The target is a peptidase propeptide and YPEB domain-containing protein from Thorsellia. Its binding site combines a strand rich in isoleucine and acidic residues with neighbouring helices that offer hydrophobic patches.

Target sequence: MKTQFFPMLLVASLSILLPNTEVFAKKSEQEMVRDAVRRGEILPLKQILELVNAEFDGDIIEIELDEDDDEWVYEIKVLTPQNRILEIEIDARKGRILDVDHK

Starting nanobody (VHH) sequence: QVQLQESGGGLVQAGGSLRLSCAASGRTSNIKSRGWFRQAPGTEREFVAAIILNFDYPYYADSVKGRFTISIDKAKNTVYLQMNSLKPEDTAVYYCAAYERDPSGEESFYWGQGTQVTVSS

Predicted starting complex, target first:
């Protein structure tokens, strides 16, 4: 009688734990950005991209947001008209260009 | 490898609408962005629109803002370009594109073969 309880509990527990654990552990970059903007910790992505478009020629092909310790950095890759990739690091709080790596 | 196939091009009168589709097949898990470019005869290929996949963020060339909308159906692995209020200057071959960066950092660009859009006055 107790063994029949365990199989039913295990199935239900496994289903509940797996979805909940994945939700807690796998916050998308999109959700991270929205939450940080709501808290006033970083600038909205649109404002960052306006800066990139004003300062660099080309098309944005990749965007990443890194949190390293207490610093938020946008890492943006731009495909130039010459078919080269620029890697641009921008301070997400102030919108200041930190680094530009020419490939 | 990633293969891209455009469809939905054709002839339409100015002011009309078309919807382009770009189906992707192969190993697409490392695609970072997908987009559309176009090329008219005697011109260089120009950017139209792109979507950055990890942010679901669309952006557009100035010439198409407010008229064109890019979207993705992730279940079908298909990107769409809804083109409204079409003008004769939108006449071009439209190419879909994908940018890949694999886990080793290797970068690749994939292109479809193109679909003709012709807008008559």
């Amino acid at each position: 009688m107790k063994t029949q309880f365990f199989p039913m509990l295990l199935v239900a527990s496994l289903s509940i734990l797996l979805p909940n654990t994945e939700v807690f552990a796998k916050k998308s970059e999109q959700e991270m950005v929205r939450d940080a903007v709501r808290r006033g910790e970083i600038l909205p992505l649109k404002q960052i991209l306006e800066l990139v478009n004003a300062e660099f020629d080309g098309d944005i092909i990749e965007i990443e947001l890194d949190e390293d310790d207490d610093e938020w950095v946008y890492e943006i890759k731009v495909l130039t008209p010459q078919n080269r990739i620029l890697e641009i690091e921008i301070d997400a709080r102030k919108g200041r260009i930190l680094d530009v790596d020419h490939k | 490898q990633v293969q891209l196939q455009e469809s939905g091009g054709g002839l339409v009168q100015a002011g009309g609408s078309l919807r382009l589709s770009c189906a992707a097949s192969g190993r697409t898990s490392n695609i970072k962005s997908r987009g559309w470019f176009r090329q008219a005869p005697g011109t260089e290929r120009e950017f139209v629109a792109a979507i950055i996949l990890n942010f679901d963020y669309p952006y557009y060339a100035d010439s198409v803002k407010g008229r064109f909308t890019i979207s993705i159906d992730k279940a079908k692995n298909t990107v769409y370009l809804q083109m409204n209020s079409l003008k004769p200057e939108d006449t071009a071959v439209y190419y879909c594109a994908a940018y890949e960066r694999d886990p080793s950092g290797e970068e690749s660009f994939y292109w479809g073969q193109g679909t003709q859009v012709t807008v008559s006055s």

All structures and binding outcomes described here come from computation, and none has been measured. Residues are numbered sequentially along each chain, without an antibody numbering scheme.

At the start, binder S33 in CDR1 and N54 and Y59 in CDR2 hydrogen-bond to the target strand's backbone at I61, I63 and I60, respectively. CDR2 also reaches the helices, while CDR3 meets target I61, E62 and E64. Each variant is made from, and compared with, the baseline: the best design so far.

What happens when R101K exchanges one positive side chain for another in CDR3?

Prediction: The variant scores below the starting design. Like arginine, lysine forms salt bridges with target E62 and E64 while sitting near the positive K77, and binder Y99 even gains a hydrogen bond to K77. The contacts do not explain the preference for arginine.

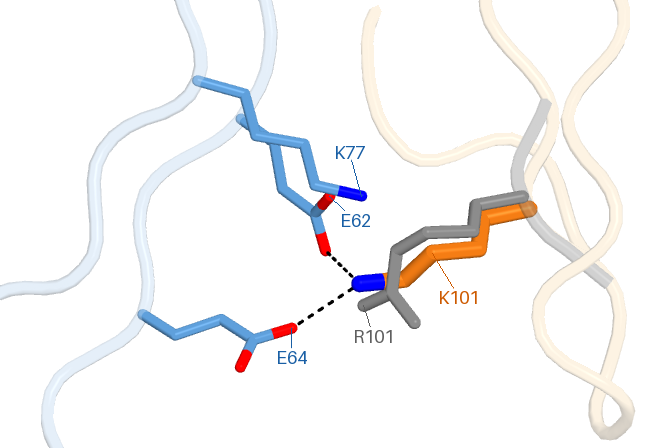
R101K beside target E62, E64 and K77, with the old side chain gray, the new one orange and target residues blue. Only one of the repeated predictions is pictured each time, with dashes for its possible hydrogen bonds; a bond that most other predictions lack is treated as absent in the text.

How does the design respond to K32L/S33A in CDR1?

Prediction: Binding is expected to be greatly reduced. In the baseline, K32 lies against target E62 and S33 hydrogen-bonds to the backbone of target I61; the variant has no reliable placement. Removing both a charge and a hydroxyl beside this strand may be responsible, but their effects cannot be separated.

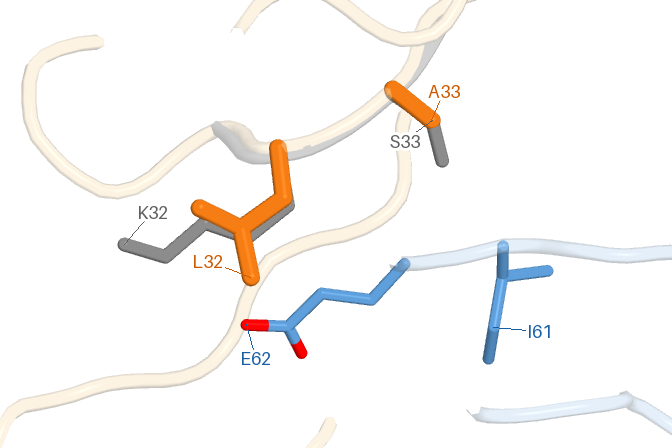
K32L/S33A overlaid on the baseline, with target I61 and E62.

What follows from Y57W/Y99S, which enlarges a CDR2 ring and removes one from CDR3?

Prediction: The modelled interface deteriorates sharply. Binder Y57 normally covers the target's helical L45 and L49, and Y99 covers its I61 and E62. With no dependable pose for the variant, crowding at the helix and lost packing on the strand are both possible causes.

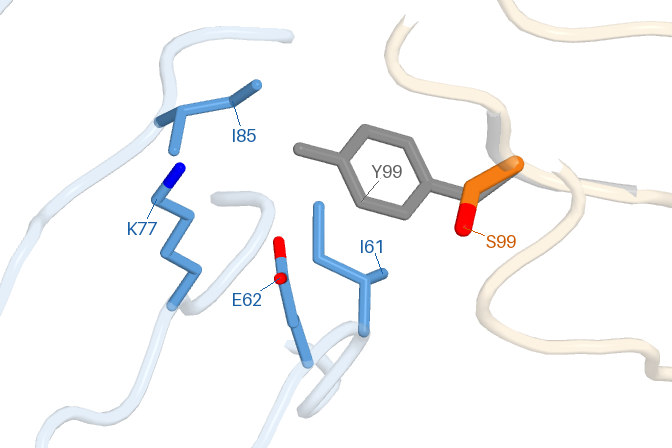
Y99S overlaid on the baseline, with target I61, E62, K77 and I85.

Where does K32F/Y99I, with hydrophobic replacements in CDR1 and CDR3, rank?

Prediction: It scores far below the baseline and cannot be placed with confidence. Both original residues touch target E62, whose carboxylate may be poorly served by two nonpolar neighbours, although either mutation could dominate.

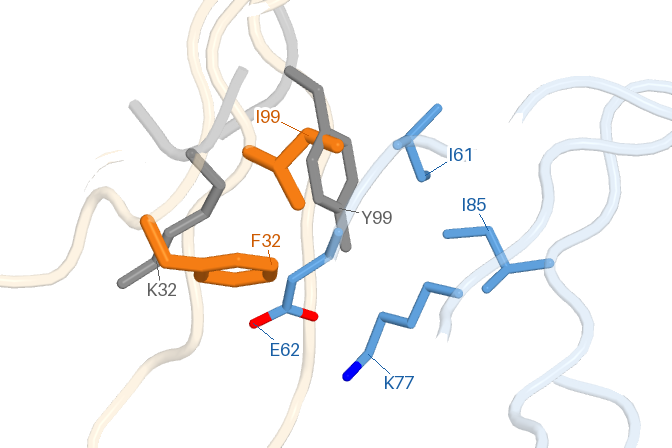
K32F/Y99I near target I61, E62, K77 and I85.

What does F55L do in CDR2?

Prediction: The modelled interface improves, and F55L enters the baseline. Phenylalanine touches target E29, V33, L45 and I63, whereas leucine keeps only E29 and I63. Binder E107 also loses its salt bridge to target K77. Those losses do not explain a gain, but a smaller hydrophobic side chain may sit more comfortably between helix and strand.

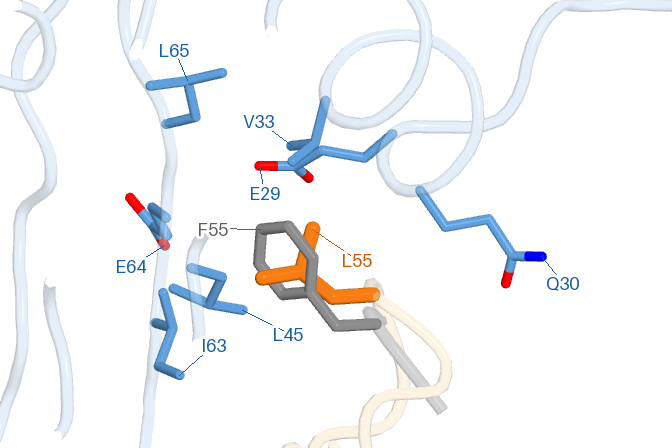
F55L among target E29, V33, L45 and I63.

How does I52V/F109I, shrinking hydrophobic residues in CDR2 and CDR3, compare?

Prediction: The variant falls far below the new baseline. There, I52 rests on target I63, and F109 on target I61 and L79. Smaller side chains might leave these surfaces poorly covered, but the variant's pose is uncertain and neither mutation is tested alone.

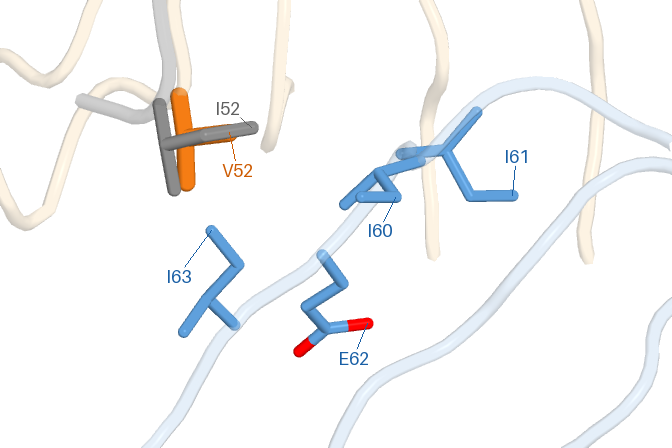
I52V beside target I60, I61, E62 and I63.

What is the effect of S29D/D56G, which adds an acid to CDR1 and removes one from CDR2?

Prediction: Computed binding is reduced. Binder position 29 makes no lasting target contact in either form, while G56 only grazes the target Q30 that D56 leans against. Binder I52 gains contact with target I61, and L55 a backbone hydrogen bond to Q30. Lost packing or extra loop flexibility from glycine may outweigh these, though S29D could also contribute.

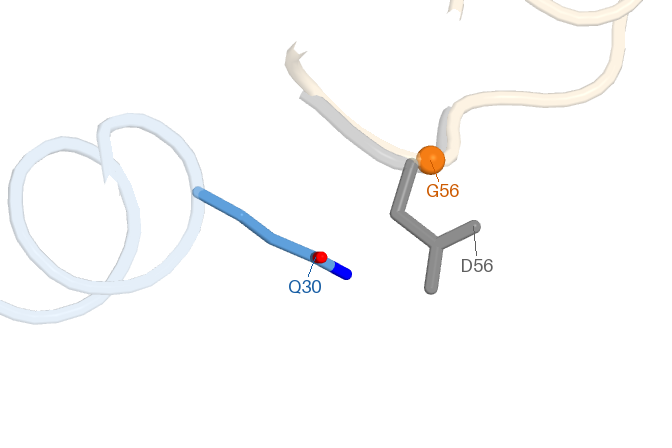
D56G next to target Q30.

What happens when K32F/I52V places a ring in CDR1 and trims CDR2?

Prediction: The modelled interface deteriorates severely, with no trustworthy pose. The mutations remove the lysine beside target E62 and shorten the side chain against target I63. Each has appeared in another poorly scoring pair, which casts suspicion on both without isolating either.

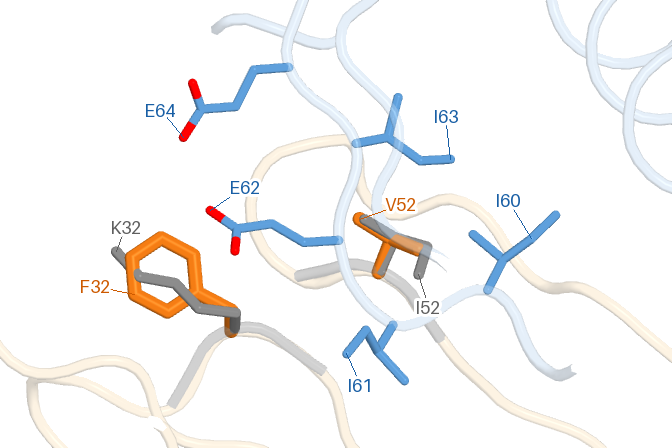
K32F/I52V overlaid on the baseline, along target I60 to E64.

How does Y99R, adding positive charge to CDR3, fare?

Prediction: It scores far below the baseline. Tyrosine lies over target I61 and E62; arginine instead forms salt bridges with target E64 and D66, and the nanobody adopts a different pose. Pairing charges apparently does not replace what the ring provides on the strand.

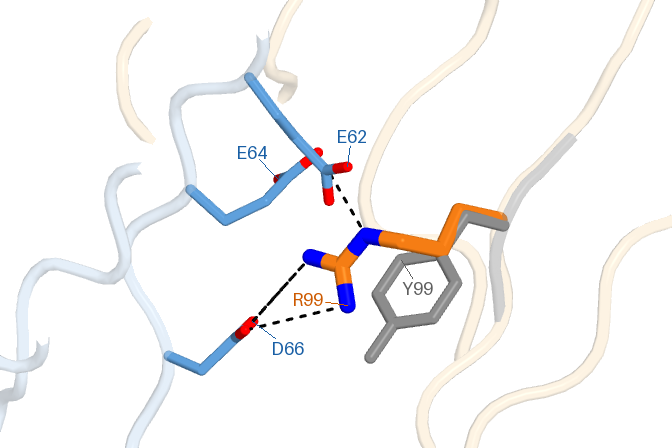
Y99R with the two binders overlaid, showing target E62, E64 and D66.

What comes of Y57V in CDR2?

Prediction: Expected binding is reduced. Tyrosine spans target L45 and L49, but valine reaches only L45. Elsewhere, binder I52 gains packing on target I60 and I61, and binder Y59 bonds to the backbone of target G58, while framework F37 loses target D59. Valine is probably too short to cover this helical patch.

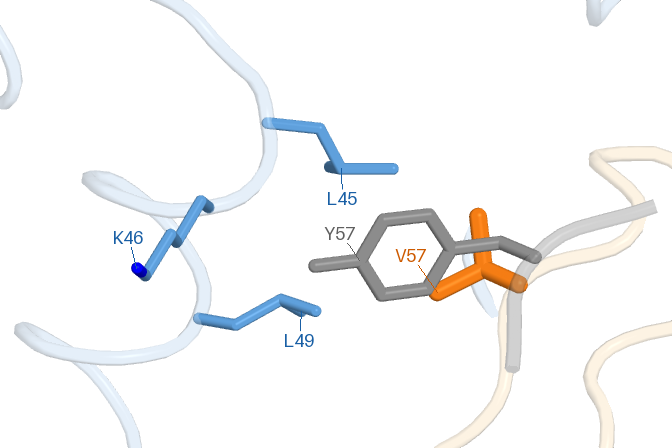
Y57V facing target L45, K46 and L49.

What does I52Y, introducing an aromatic side chain in CDR2, change?

Prediction: The modelled interface improves greatly, and I52Y joins F55L in the baseline. Where isoleucine touches only target I63, tyrosine covers I60, I61 and I63 and hydrogen-bonds to the I60 backbone. A ring with a polar tip seems well suited to a strand offering both hydrophobic side chains and accessible backbone. Binder L55 also gains a backbone hydrogen bond to target Q30, and Y59 shifts its packing from target I60 to L49.

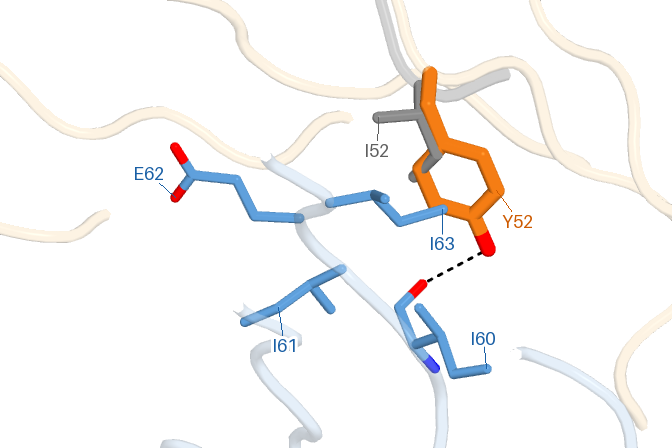
I52Y beside target I60, I61, E62 and I63.

And what if that position becomes glutamine, through Y52Q?

Prediction: The variant scores far below the baseline. Glutamine touches target E62 and I63 and bonds to the I63 backbone, giving up I60 and I61. The pose shifts, breaking the links from binder L55, Y59 and E107 to target Q30, N53 and K103, respectively. Hydrogen bonding without the broad ring appears insufficient here.

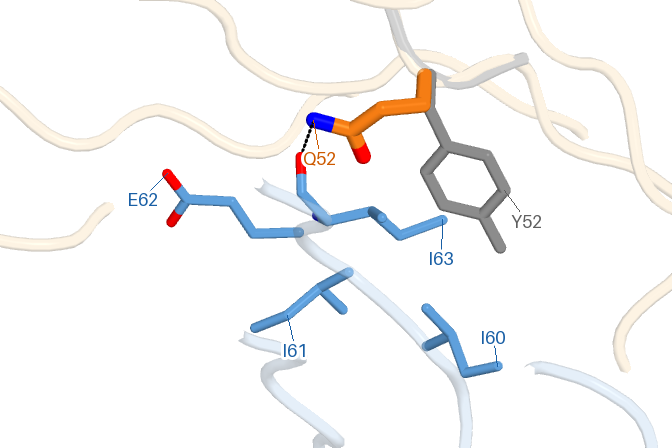
Y52Q beside target I60, I61, E62 and I63.

How does the CDR2 reversal L55F perform with Y52 present?

Prediction: The modelled interface deteriorates. Phenylalanine adds target V33, L45, E64 and L65 to leucine's contacts, and binder D56 engages target Q30, but binder N54 loses its hydrogen bond to target E29. The ring may disturb its neighbour. In both backgrounds, leucine is favored despite touching less of the target.

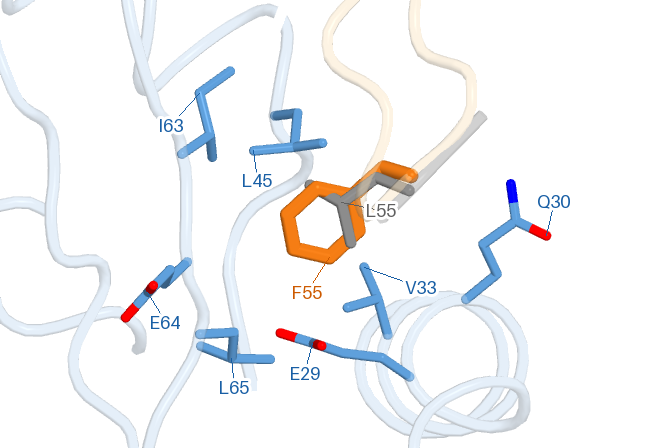
L55F among target E29, Q30, V33, L45 and I63 to L65.

What results from S33Q, a longer polar side chain in CDR1?

Prediction: Computed binding is sharply reduced, and no convincing pose emerges. Serine hydrogen-bonds to the backbone of target I61. That close approach probably leaves too little room for glutamine, even though it too can form hydrogen bonds.

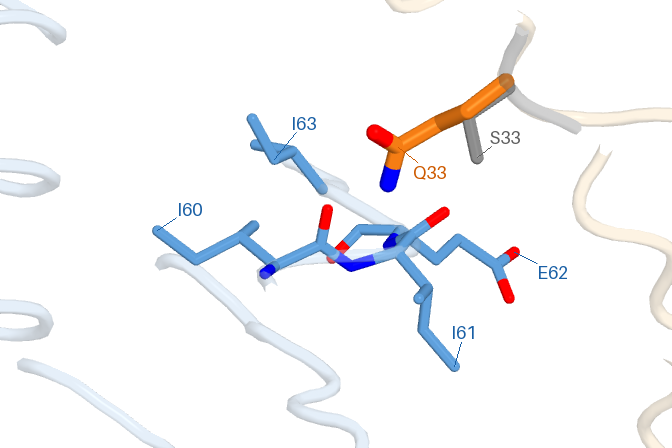
S33Q overlaid on the baseline, along target I60 to I63.

Where does Y59W/E107P, altering CDR2 and CDR3, land?

Prediction: It scores above the baseline, and both mutations are carried forward. Tryptophan keeps target L49 and adds K46, giving up tyrosine's hydrogen bond to target N53. Proline retains contact with target I85 but loses glutamate's salt bridge to target K103, while binder Y99 gains a hydrogen bond to target E62. Broader helix coverage or a stiffer CDR3 could explain the gain; the credit belongs to the pair.

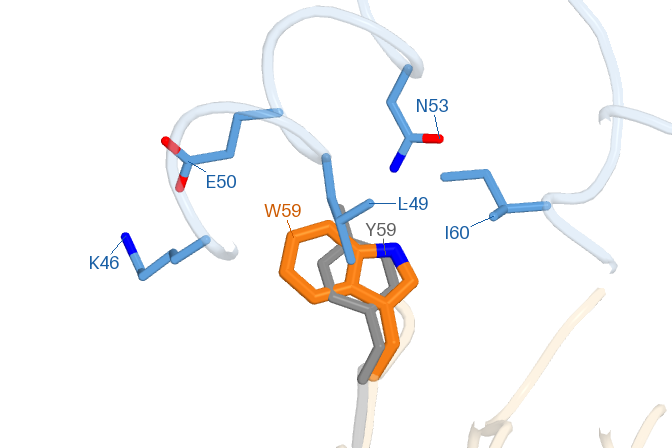
Y59W near target K46, L49, E50, N53 and I60.

How does K32H/N54Y, putting rings into CDR1 and CDR2, turn out?

Prediction: The modelled interface deteriorates greatly. H32 hydrogen-bonds to target E62. Y54 keeps a bond to target E29 but trades asparagine's backbone bond at target I63 for one at L65, and binder L55 loses I63 while gaining target V33. A looser hold around I63 may be the cost, although the histidine's share is unknown.

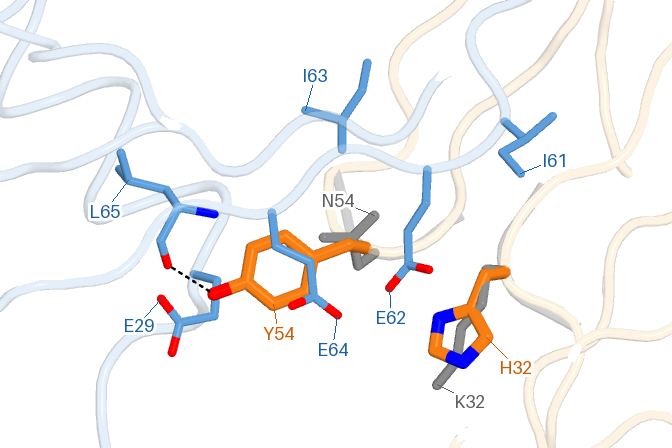
K32H/N54Y with target E29 and I61 to L65.

What happens when Y52V/W59D replaces two CDR2 rings?

Prediction: Expected binding is greatly reduced. The nanobody takes a different pose, with V52 against target I97, L98 and D99, and binder D59 in a salt bridge with target R96. Gone are the ring contacts with the target's strand isoleucines and helical K46 and L49, suggesting that together they help hold CDR2 at its site.

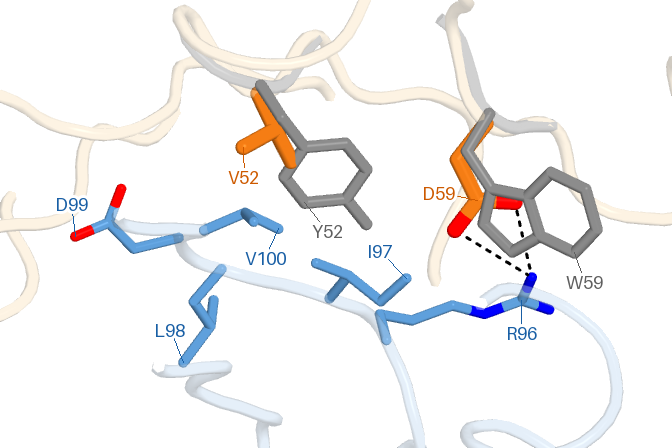
Y52V/W59D with the two binders overlaid, showing target R96 to V100.

How does W59M, a flexible hydrophobic replacement in CDR2, compare?

Prediction: The variant scores below the baseline. Methionine keeps target L49 and reaches I60 but leaves K46, and binder Y57 loses its hydrogen bond to the K46 backbone. The broad indole probably fits this helix better than a slender chain does.

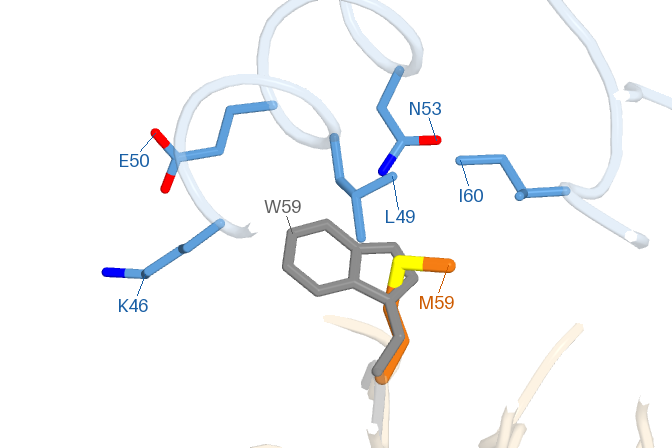
W59M near target K46, L49, E50, N53 and I60.

The best design overall carries I52Y/F55L/Y59W/E107P. It scores far above the starting nanobody, and its interface is modelled with confidence.

Final sequence: QVQLQESGGGLVQAGGSLRLSCAASGRTSNIKSRGWFRQAPGTEREFVAAIYLNLDYPWYADSVKGRFTISIDKAKNTVYLQMNSLKPEDTAVYYCAAYERDPSGEPSFYWGQGTQVTVSS

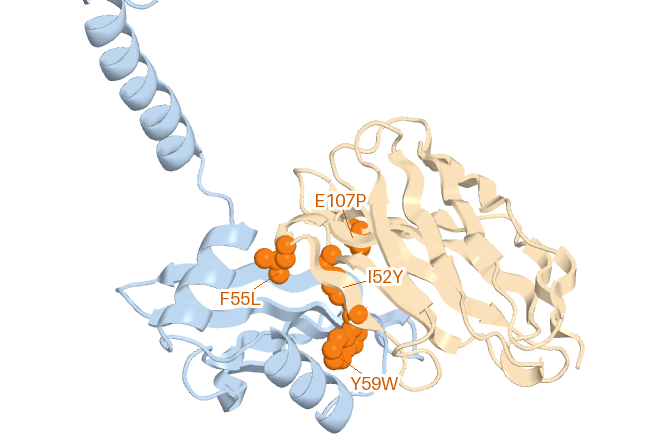
The whole final complex, with the target pale blue, the binder pale orange and side chains that differ from the start as orange spheres.

The predictions favor a binder that covers the target strand's isoleucines while hydrogen-bonding to its backbone. Tyrosine at binder position 52 does both, supported by the backbone bonds of compact S33 and N54. Toward the helices, they favor leucine at 55, tyrosine at 57 and tryptophan at 59, the last introduced together with proline at 107. Binder K32, Y99 and R101 meet the strand's acidic side chains, and F109 covers target I61 and L79, although the evidence for positions 32, 54 and 109 comes only from paired mutations.

The computed outcomes argue against glutamine at binder position 33, phenylalanine at 55, lysine at 101, and giving up the rings at 52, 57, 59 or 99. On this target, extra contacts or new salt bridges are not in themselves a sign of better predicted binding.